Interviewer: The target is Si:dkey-88l16.2 from Clupeocephala: MELTFSLRRKEIVSEEPLVDDVLKQWPALFLPDQVCAEFFRITRTNLTSRFFTSLDEYAPKMIKVYCASGAACGEGMKSLLEKLDDQTSDVLNYRKATALRGLPMFMDKHSGSLLKDCLDTEPVEDQINSMKMGILTVIEDYVATVQSSPNIRFFAVVLEEQIVVDEVSDLPTAFALLFGLIYALNMDYPKELKYTFETIQKVFMCLDPKCSARVQSFKNKLLQY

The starting minibinder is: TREEIIEQLQLHAWLAEATSSPGLRSTYEYRVEELREQLRAAGGGPVPLTFEAFKEQRDRRLR

Co-folded model of the target and the binder:
């Protein structure tokens, strides 16, 4: 991977290959540690270290901002925050996941294609056939009668309607890997998610301090808390 | 090192021009300015303006 970095950048950036073509030519690029290594080669930023540090700082503040906005974000946000209030164990990690699930709802509205759930007994193809870019949460079916605390089996990163990284252990890691792959594969932010990814780029990862008005407004609200 | 900064500057200047992604371009453009400042603070020789300016300057020397 290190020896082929310059060739890989030229091919990916200049030719804009499909994700499936990159998988065939550079299969190791989709290993979690190699996603982080490629992101570092490109940006000289530690993907997971920077993302997790920022999430630790901002997750509580993001929850407060979502709560203050309430019904303005719609029924999805209301349901998300109600489920957070019901948690009695692993609350800190649940808060981080809630902050990330709420981000597309708050910043972009109608971002249901980014984060999708499926049961481990359902055909995964039905859930990913509309996913240009996103994260699939695979949930254990036999305990689904109580939706307040589902047993999550794993997370998967989906690009161009196919799973490119599976068996990811937590949502923050899946988000970081997705963001890292956007850079590794020279992908554009989907228009319906542009402020979500700009927030990750500029507020979480600090890759460019010049924010759009919407992202700057969000950053200013976070700083109040 | 100065050499590592110059390599990174060349890479990001190329990425900023070559990418079709506006979101990624903003990262690369900011990185170019950051690396130019690091190079200036480190002292030494001239600070390349862009990848094309660097390439053009090199080609003139080889003539």

Designer: All structures and binding outcomes here are computed predictions, not laboratory measurements.

Interviewer: What does L24P do?

Designer: It is predicted to boost binding greatly. In the binder's second helix, Leu24 rests against target Tyr183, Asn186 and Tyr189, while proline keeps just the tyrosines. Binder Ser21 trades a hydrogen bond to target Asp188 for one to the Asn186 backbone, and the backbone of binder Gly23 now bonds to Asp188. Farther away, binder Phe51 meets target Ser6, and binder Arg31 leaves target Arg44. Proline often suits a helix's first turn, so it may steady the neighbouring backbone. This candidate becomes the running best.

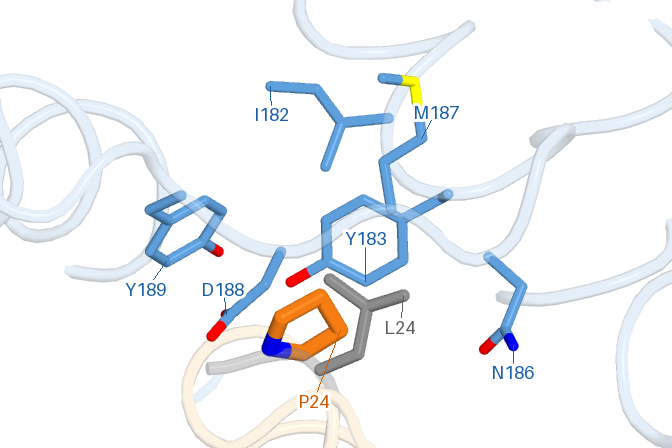
L24P is shown near target Tyr183, Asn186 and Tyr189, with the old side chain gray, the new one orange and target residues blue. In every panel, a dashed line is a polar contact in that particular model; only those that persist from model to model count as bonds in the text.

Interviewer: And R58Y, in the third helix?

Designer: Predicted binding hardly changes. Both residues hydrogen-bond to the backbone of target Glu2 and lie against Phe5. Tyrosine replaces a salt bridge to Glu2 with a hydrogen bond, but also removes a positive charge near target Arg41, so the effects may cancel. Arg58 stays.

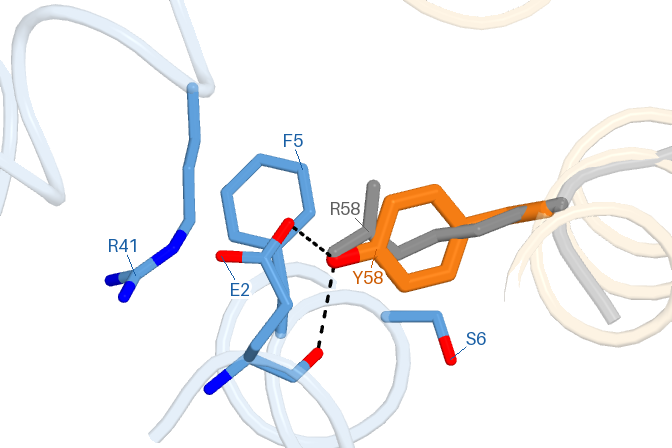
R58Y is shown with target Glu2, Phe5 and Arg41.

Interviewer: What about F54W?

Designer: The modelled interaction gets much weaker. Binder Phe54 sits against target Phe5 and Ser6, whereas tryptophan finds no lasting contact. The binder's loop residues Ser20 and Ser21 also lose hydrogen bonds to target Glu16, Asn186 and Met187, suggesting that the larger ring shifts this candidate's whole fit.

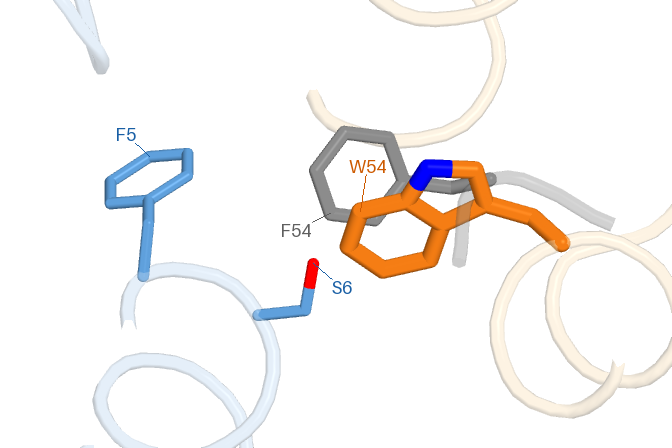
F54W appears beside target Phe5 and Ser6.

Interviewer: How does W14A+Y30R+E52W+R58N fare?

Designer: It is a far poorer predicted binder. Alanine gives up the broad contact of binder Trp14 with target Arg9, Lys10 and Val13, and binder Asn58 loses target Glu2 and Phe5. Binder Arg30 still meets target Asp208 and Pro209, while position 52 remains unengaged. Hydrogen bonds around the binder's loop also disappear. The losses at 14 and 58 are plausible causes, though neither is isolated.

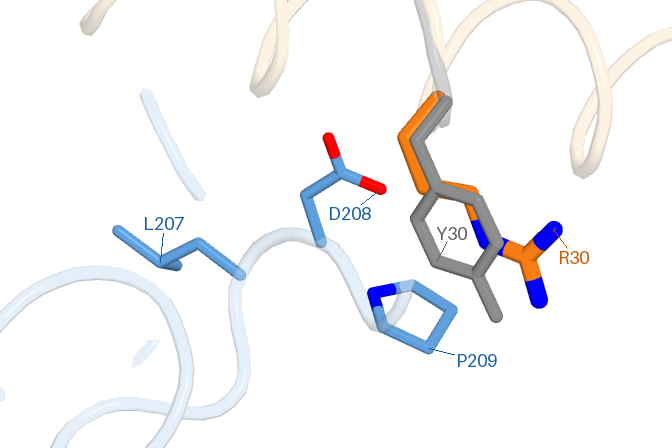
Y30R is shown with target Leu207, Asp208 and Pro209.

Interviewer: What happens with P24Y?

Designer: It is predicted to diminish binding sharply. Proline's fit against target Tyr183 and Tyr189 gives way to a complex too uncertain to describe. Tyrosine may be too bulky here, or may lack proline's backbone constraint.

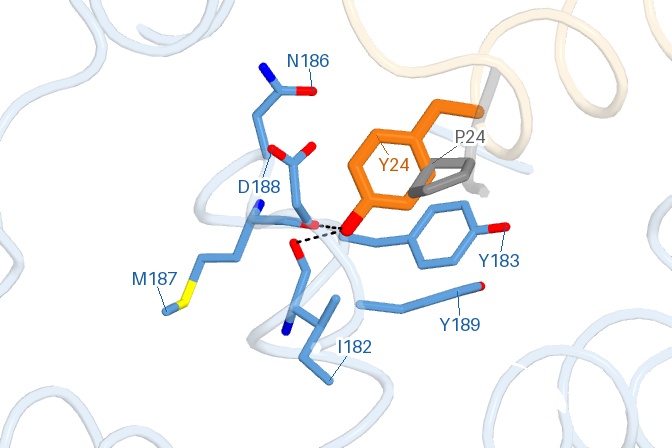
P24Y appears near target Tyr183 and Tyr189.

Interviewer: And S26E, in the second helix?

Designer: Expected binding is about the same. Serine hydrogen-bonds to target Gln201 and Asp208. Glutamate instead forms a salt bridge with target Lys202, but sits near the negative Asp208, which may offset the gain. It is not kept.

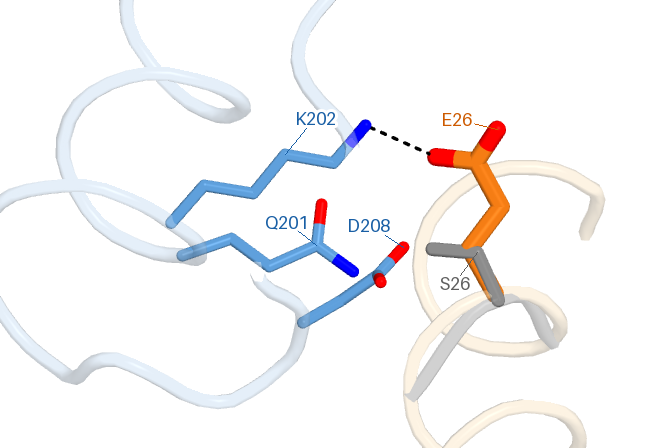
S26E is shown with target Gln201, Lys202 and Asp208.

Interviewer: What does E3D do?

Designer: The modelled interaction is essentially unchanged. Neither acidic side chain engages the target steadily from this spot in the first helix.

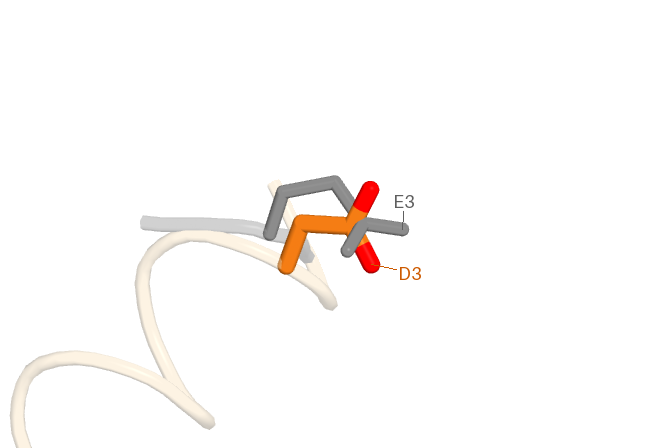
E3D is shown with no target residue near enough to draw.

Interviewer: How about H12N+S26E+E33R+R58Y?

Designer: This candidate is expected to be a stronger binder. Binder Asn12 only grazes target Ile42, losing histidine's hydrogen bond to its backbone, and binder Arg33 brushes target Asp208, which glutamate does not engage. Glu26 and Tyr58 repeat the contacts they make as single substitutions. Elsewhere, binder Glu7 gains a salt bridge with target Arg44, binder Gln8 bonds to the backbone of target Arg41, and binder Tyr30 reaches target Leu207.

S26E and R58Y are each neutral alone, so the gain may come from the other two or from the combination. All four carry forward into the running best.

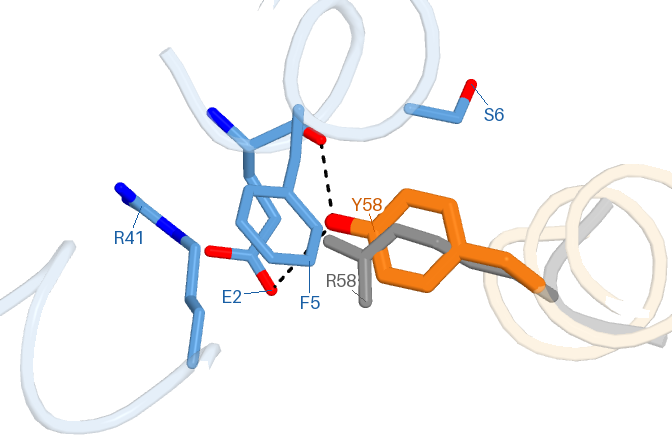
R58Y, one of these substitutions, appears with target Glu2, Phe5 and Arg41.

Interviewer: What comes of P24Q+R31W+F51E+Y58R?

Designer: The modelled interaction becomes far weaker, and the binder cannot be placed reliably. In the running best, Pro24 meets target Tyr183 and Tyr189, Arg31 meets target Thr43, Phe51 meets target Ser6 and Lys10, and Tyr58 meets target Glu2 and Phe5. Losing proline echoes P24Y, but any of the four could contribute.

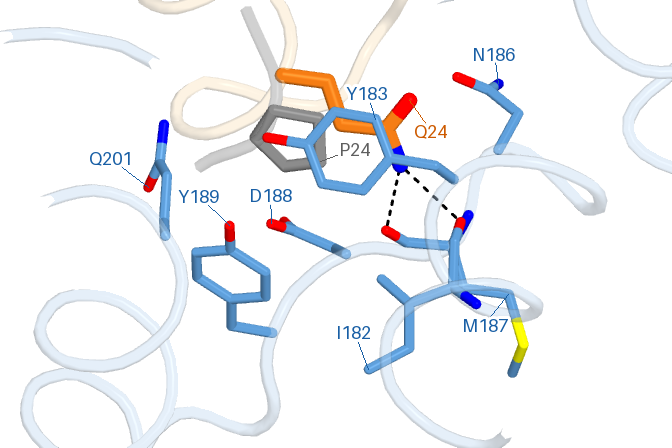
P24Q is shown near target Tyr183, Tyr189 and Gln201.

Interviewer: And E7K+L11Y+P22A+D59N?

Designer: That is a much poorer predicted binder. Reversing the charge at binder position 7 removes the salt bridge to target Arg44, and binder Gln8 and Arg31 lose their bonds to the target backbone. Binder Tyr11 keeps target Phe5 and adds Ile42, binder Ala22 swaps packing for a backbone bond to target Asp188, and position 59 still skims target Ser6. The new contacts apparently cannot make up for the disruption around Arg44.

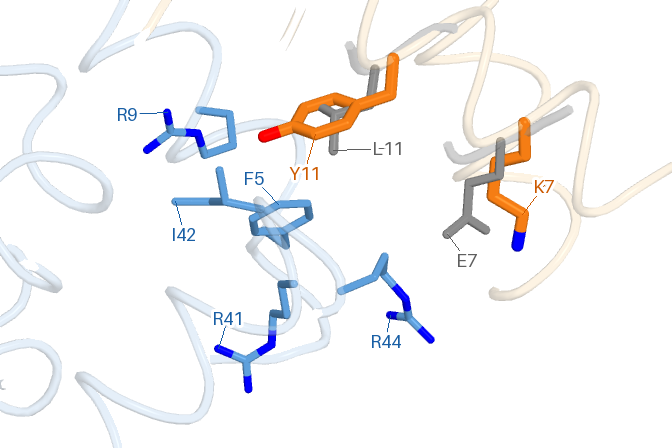
L11Y and E7K appear with target Phe5, Ile42 and Arg44.

Interviewer: What about R31Q+F51W+K55L+Y58D?

Designer: It is predicted to diminish binding greatly. Binder Gln31 loses arginine's bond to the backbone of target Thr43. Trp51 keeps target Lys10 but, like Leu55, leaves target Ser6. Binder Asp58 bonds to that serine instead of holding target Glu2 and Phe5, and the binder's Glu7 salt bridge goes too. The damage may be shared among these sites.

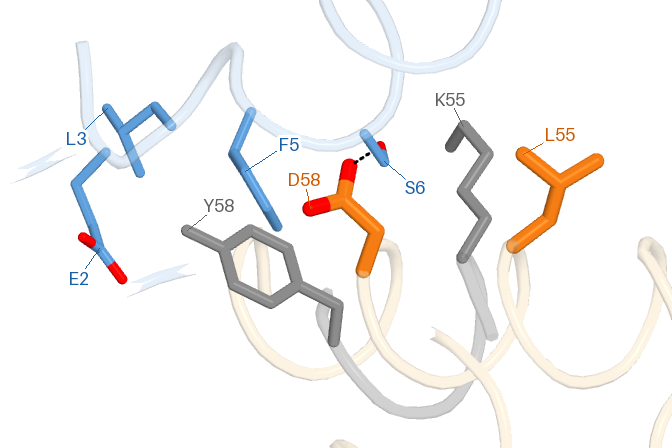
Y58D and K55L are shown with target Glu2, Phe5 and Ser6.

Interviewer: What does F54W do in the current running best?

Designer: Predicted binding stays about level. Tryptophan now retains phenylalanine's contacts with target Phe5 and Ser6 and adds Arg9. The contrast with the earlier candidate suggests that room for this ring depends on the surrounding residues, perhaps binder Tyr58. Phe54 stays.

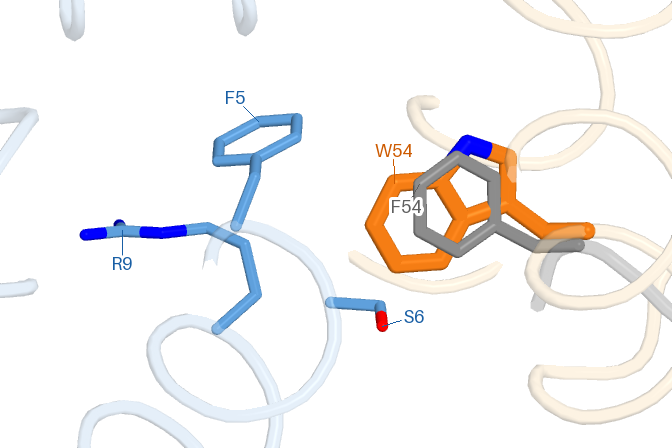
F54W appears with target Phe5, Ser6 and Arg9.

Interviewer: And D59E?

Designer: It makes little difference to modelled binding. Either side chain only brushes target Ser6, and the charge is the same.

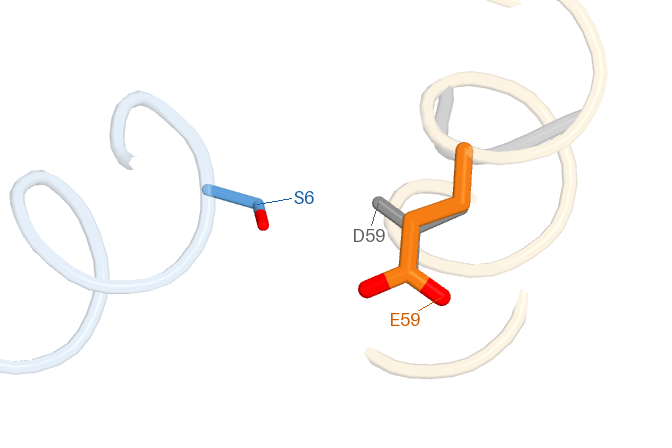
D59E is shown beside target Ser6.

Interviewer: How does L11I+R33E+F54I+Y58F fare?

Designer: It is expected to be a far weaker binder. Three binder positions loosen around target Phe5: Ile11 scarcely reaches it, Ile54 has no stable contact, and Phe58 moves to target Ser6, without tyrosine's hydrogen bonds to target Glu2. Binder Glu33 loses a light contact with target Asp208, and the binder's Glu7 salt bridge breaks. Uncovering Phe5 is a likely contributor, though no single substitution can be blamed.

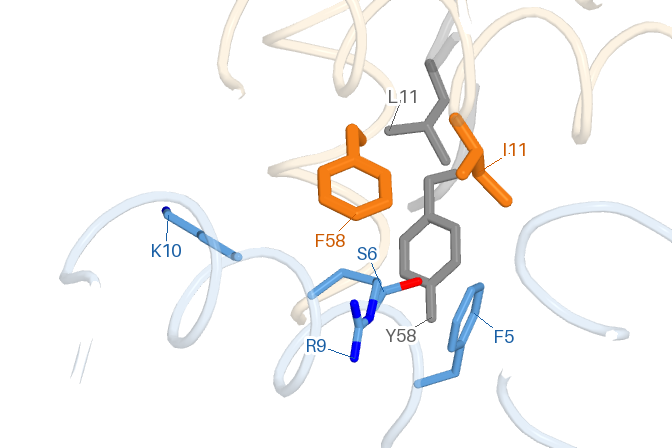
Y58F and L11I appear near target Phe5 and Ser6, with the old binder laid onto the new pose.

Interviewer: What about E34V?

Designer: The predicted interaction holds steady. Neither glutamate nor valine makes a persistent target contact from this part of the second helix, and the running best stays.

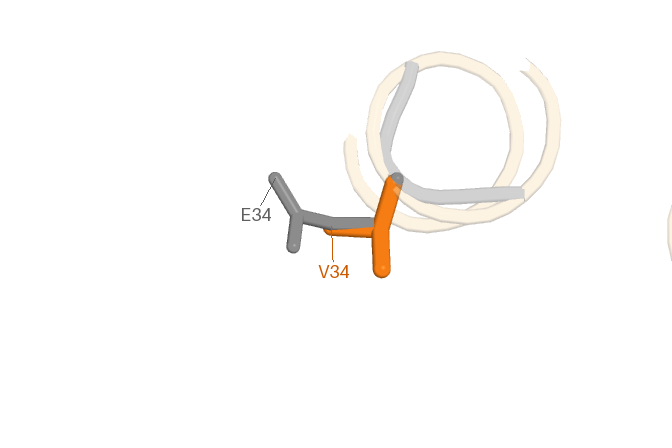
E34V is shown with no target residue within drawing range.

Interviewer: What happens with E7D+L15M+G23I+R61K?

Designer: The modelled interaction gets much weaker. The binder's shorter Asp7 misses target Arg44. Binder Ile23 touches target Tyr189 but loses glycine's backbone bond to target Gln201, while binder Ser21 and Pro22 lose their packing against target Asp188. Met15 fits closer to target Val13, and Lys61 avoids a like-charge approach to target Arg44. The lost salt bridge and disturbed loop probably outweigh those benefits.

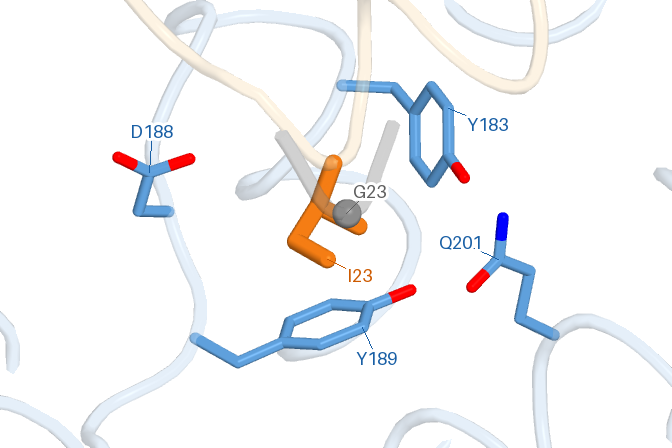
G23I is shown with target Asp188, Tyr189 and Gln201.

Interviewer: And Q8N+G23E+F51I+L62Y?

Designer: This candidate is a far poorer predicted binder. Binder Asn8 bonds to target Arg44 instead of the Arg41 backbone. Binder Glu23 gains target Tyr189 but loses the backbone bond to Asp188. Ile51 lets go of target Ser6 and Lys10, and Tyr62 keeps target Leu3 but not Glu2. Crowding at 23 and losing the ring at 51 could both matter.

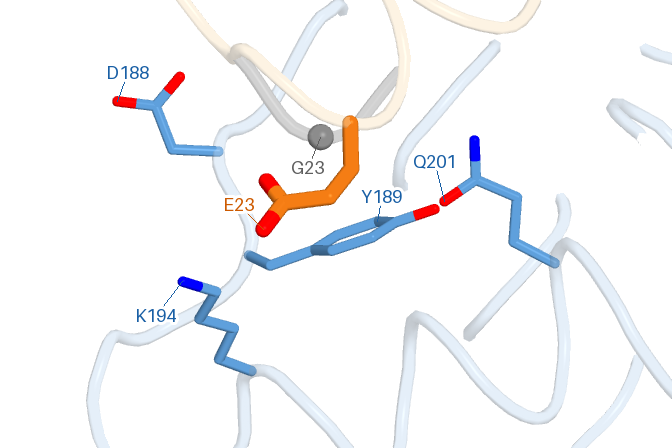
G23E appears with target Asp188, Tyr189, Lys194 and Gln201.

Interviewer: Which candidate is best overall?

Designer: The one carrying H12N+L24P+S26E+E33R+R58Y. It is a far better predicted binder than the start, with a confidently modelled interface. Its sequence is: TREEIIEQLQLNAWLAEATSSPGPRETYEYRVRELREQLRAAGGGPVPLTFEAFKEQYDRRLR

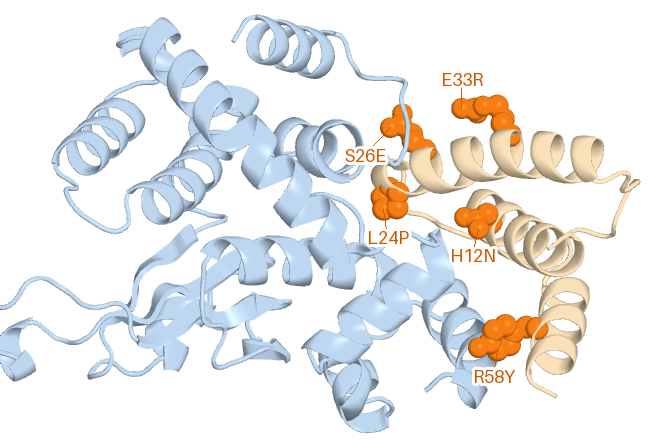
The whole final complex shows the target in pale blue, the binder in pale orange and side chains that differ from the start as orange spheres.

Interviewer: What does this target want from a binder?

Designer: The predictions most clearly favor proline at binder position 24, against target Tyr183 and Tyr189. Just before it, small polar residues at 19 to 21 and Gly23 supply hydrogen bonds, mainly to the target loop from Asn186 to Asp188. Binder Thr27, Tyr28 and Tyr30 extend the packing across target Ile42, Tyr183 and Leu207 to Pro209, although positions 27 and 28 are never varied.

They also favor hydrophobic and aromatic cover for the target's first helix: binder Leu11, Phe54 and Tyr58 around target Phe5, with binder Trp14 and Phe51 at target Lys10. Binder Glu7, Gln8 and Arg31 provide polar side chains long enough to reach target Arg44 and the backbone beside it.

The predictions argue against tyrosine in place of Pro24, and tryptophan at 54 is neutral at best. Enlarging Gly23, shortening Glu7 or reversing its charge, and stripping the binder's aromatic rings also look unfavorable, though that evidence comes only from combined substitutions.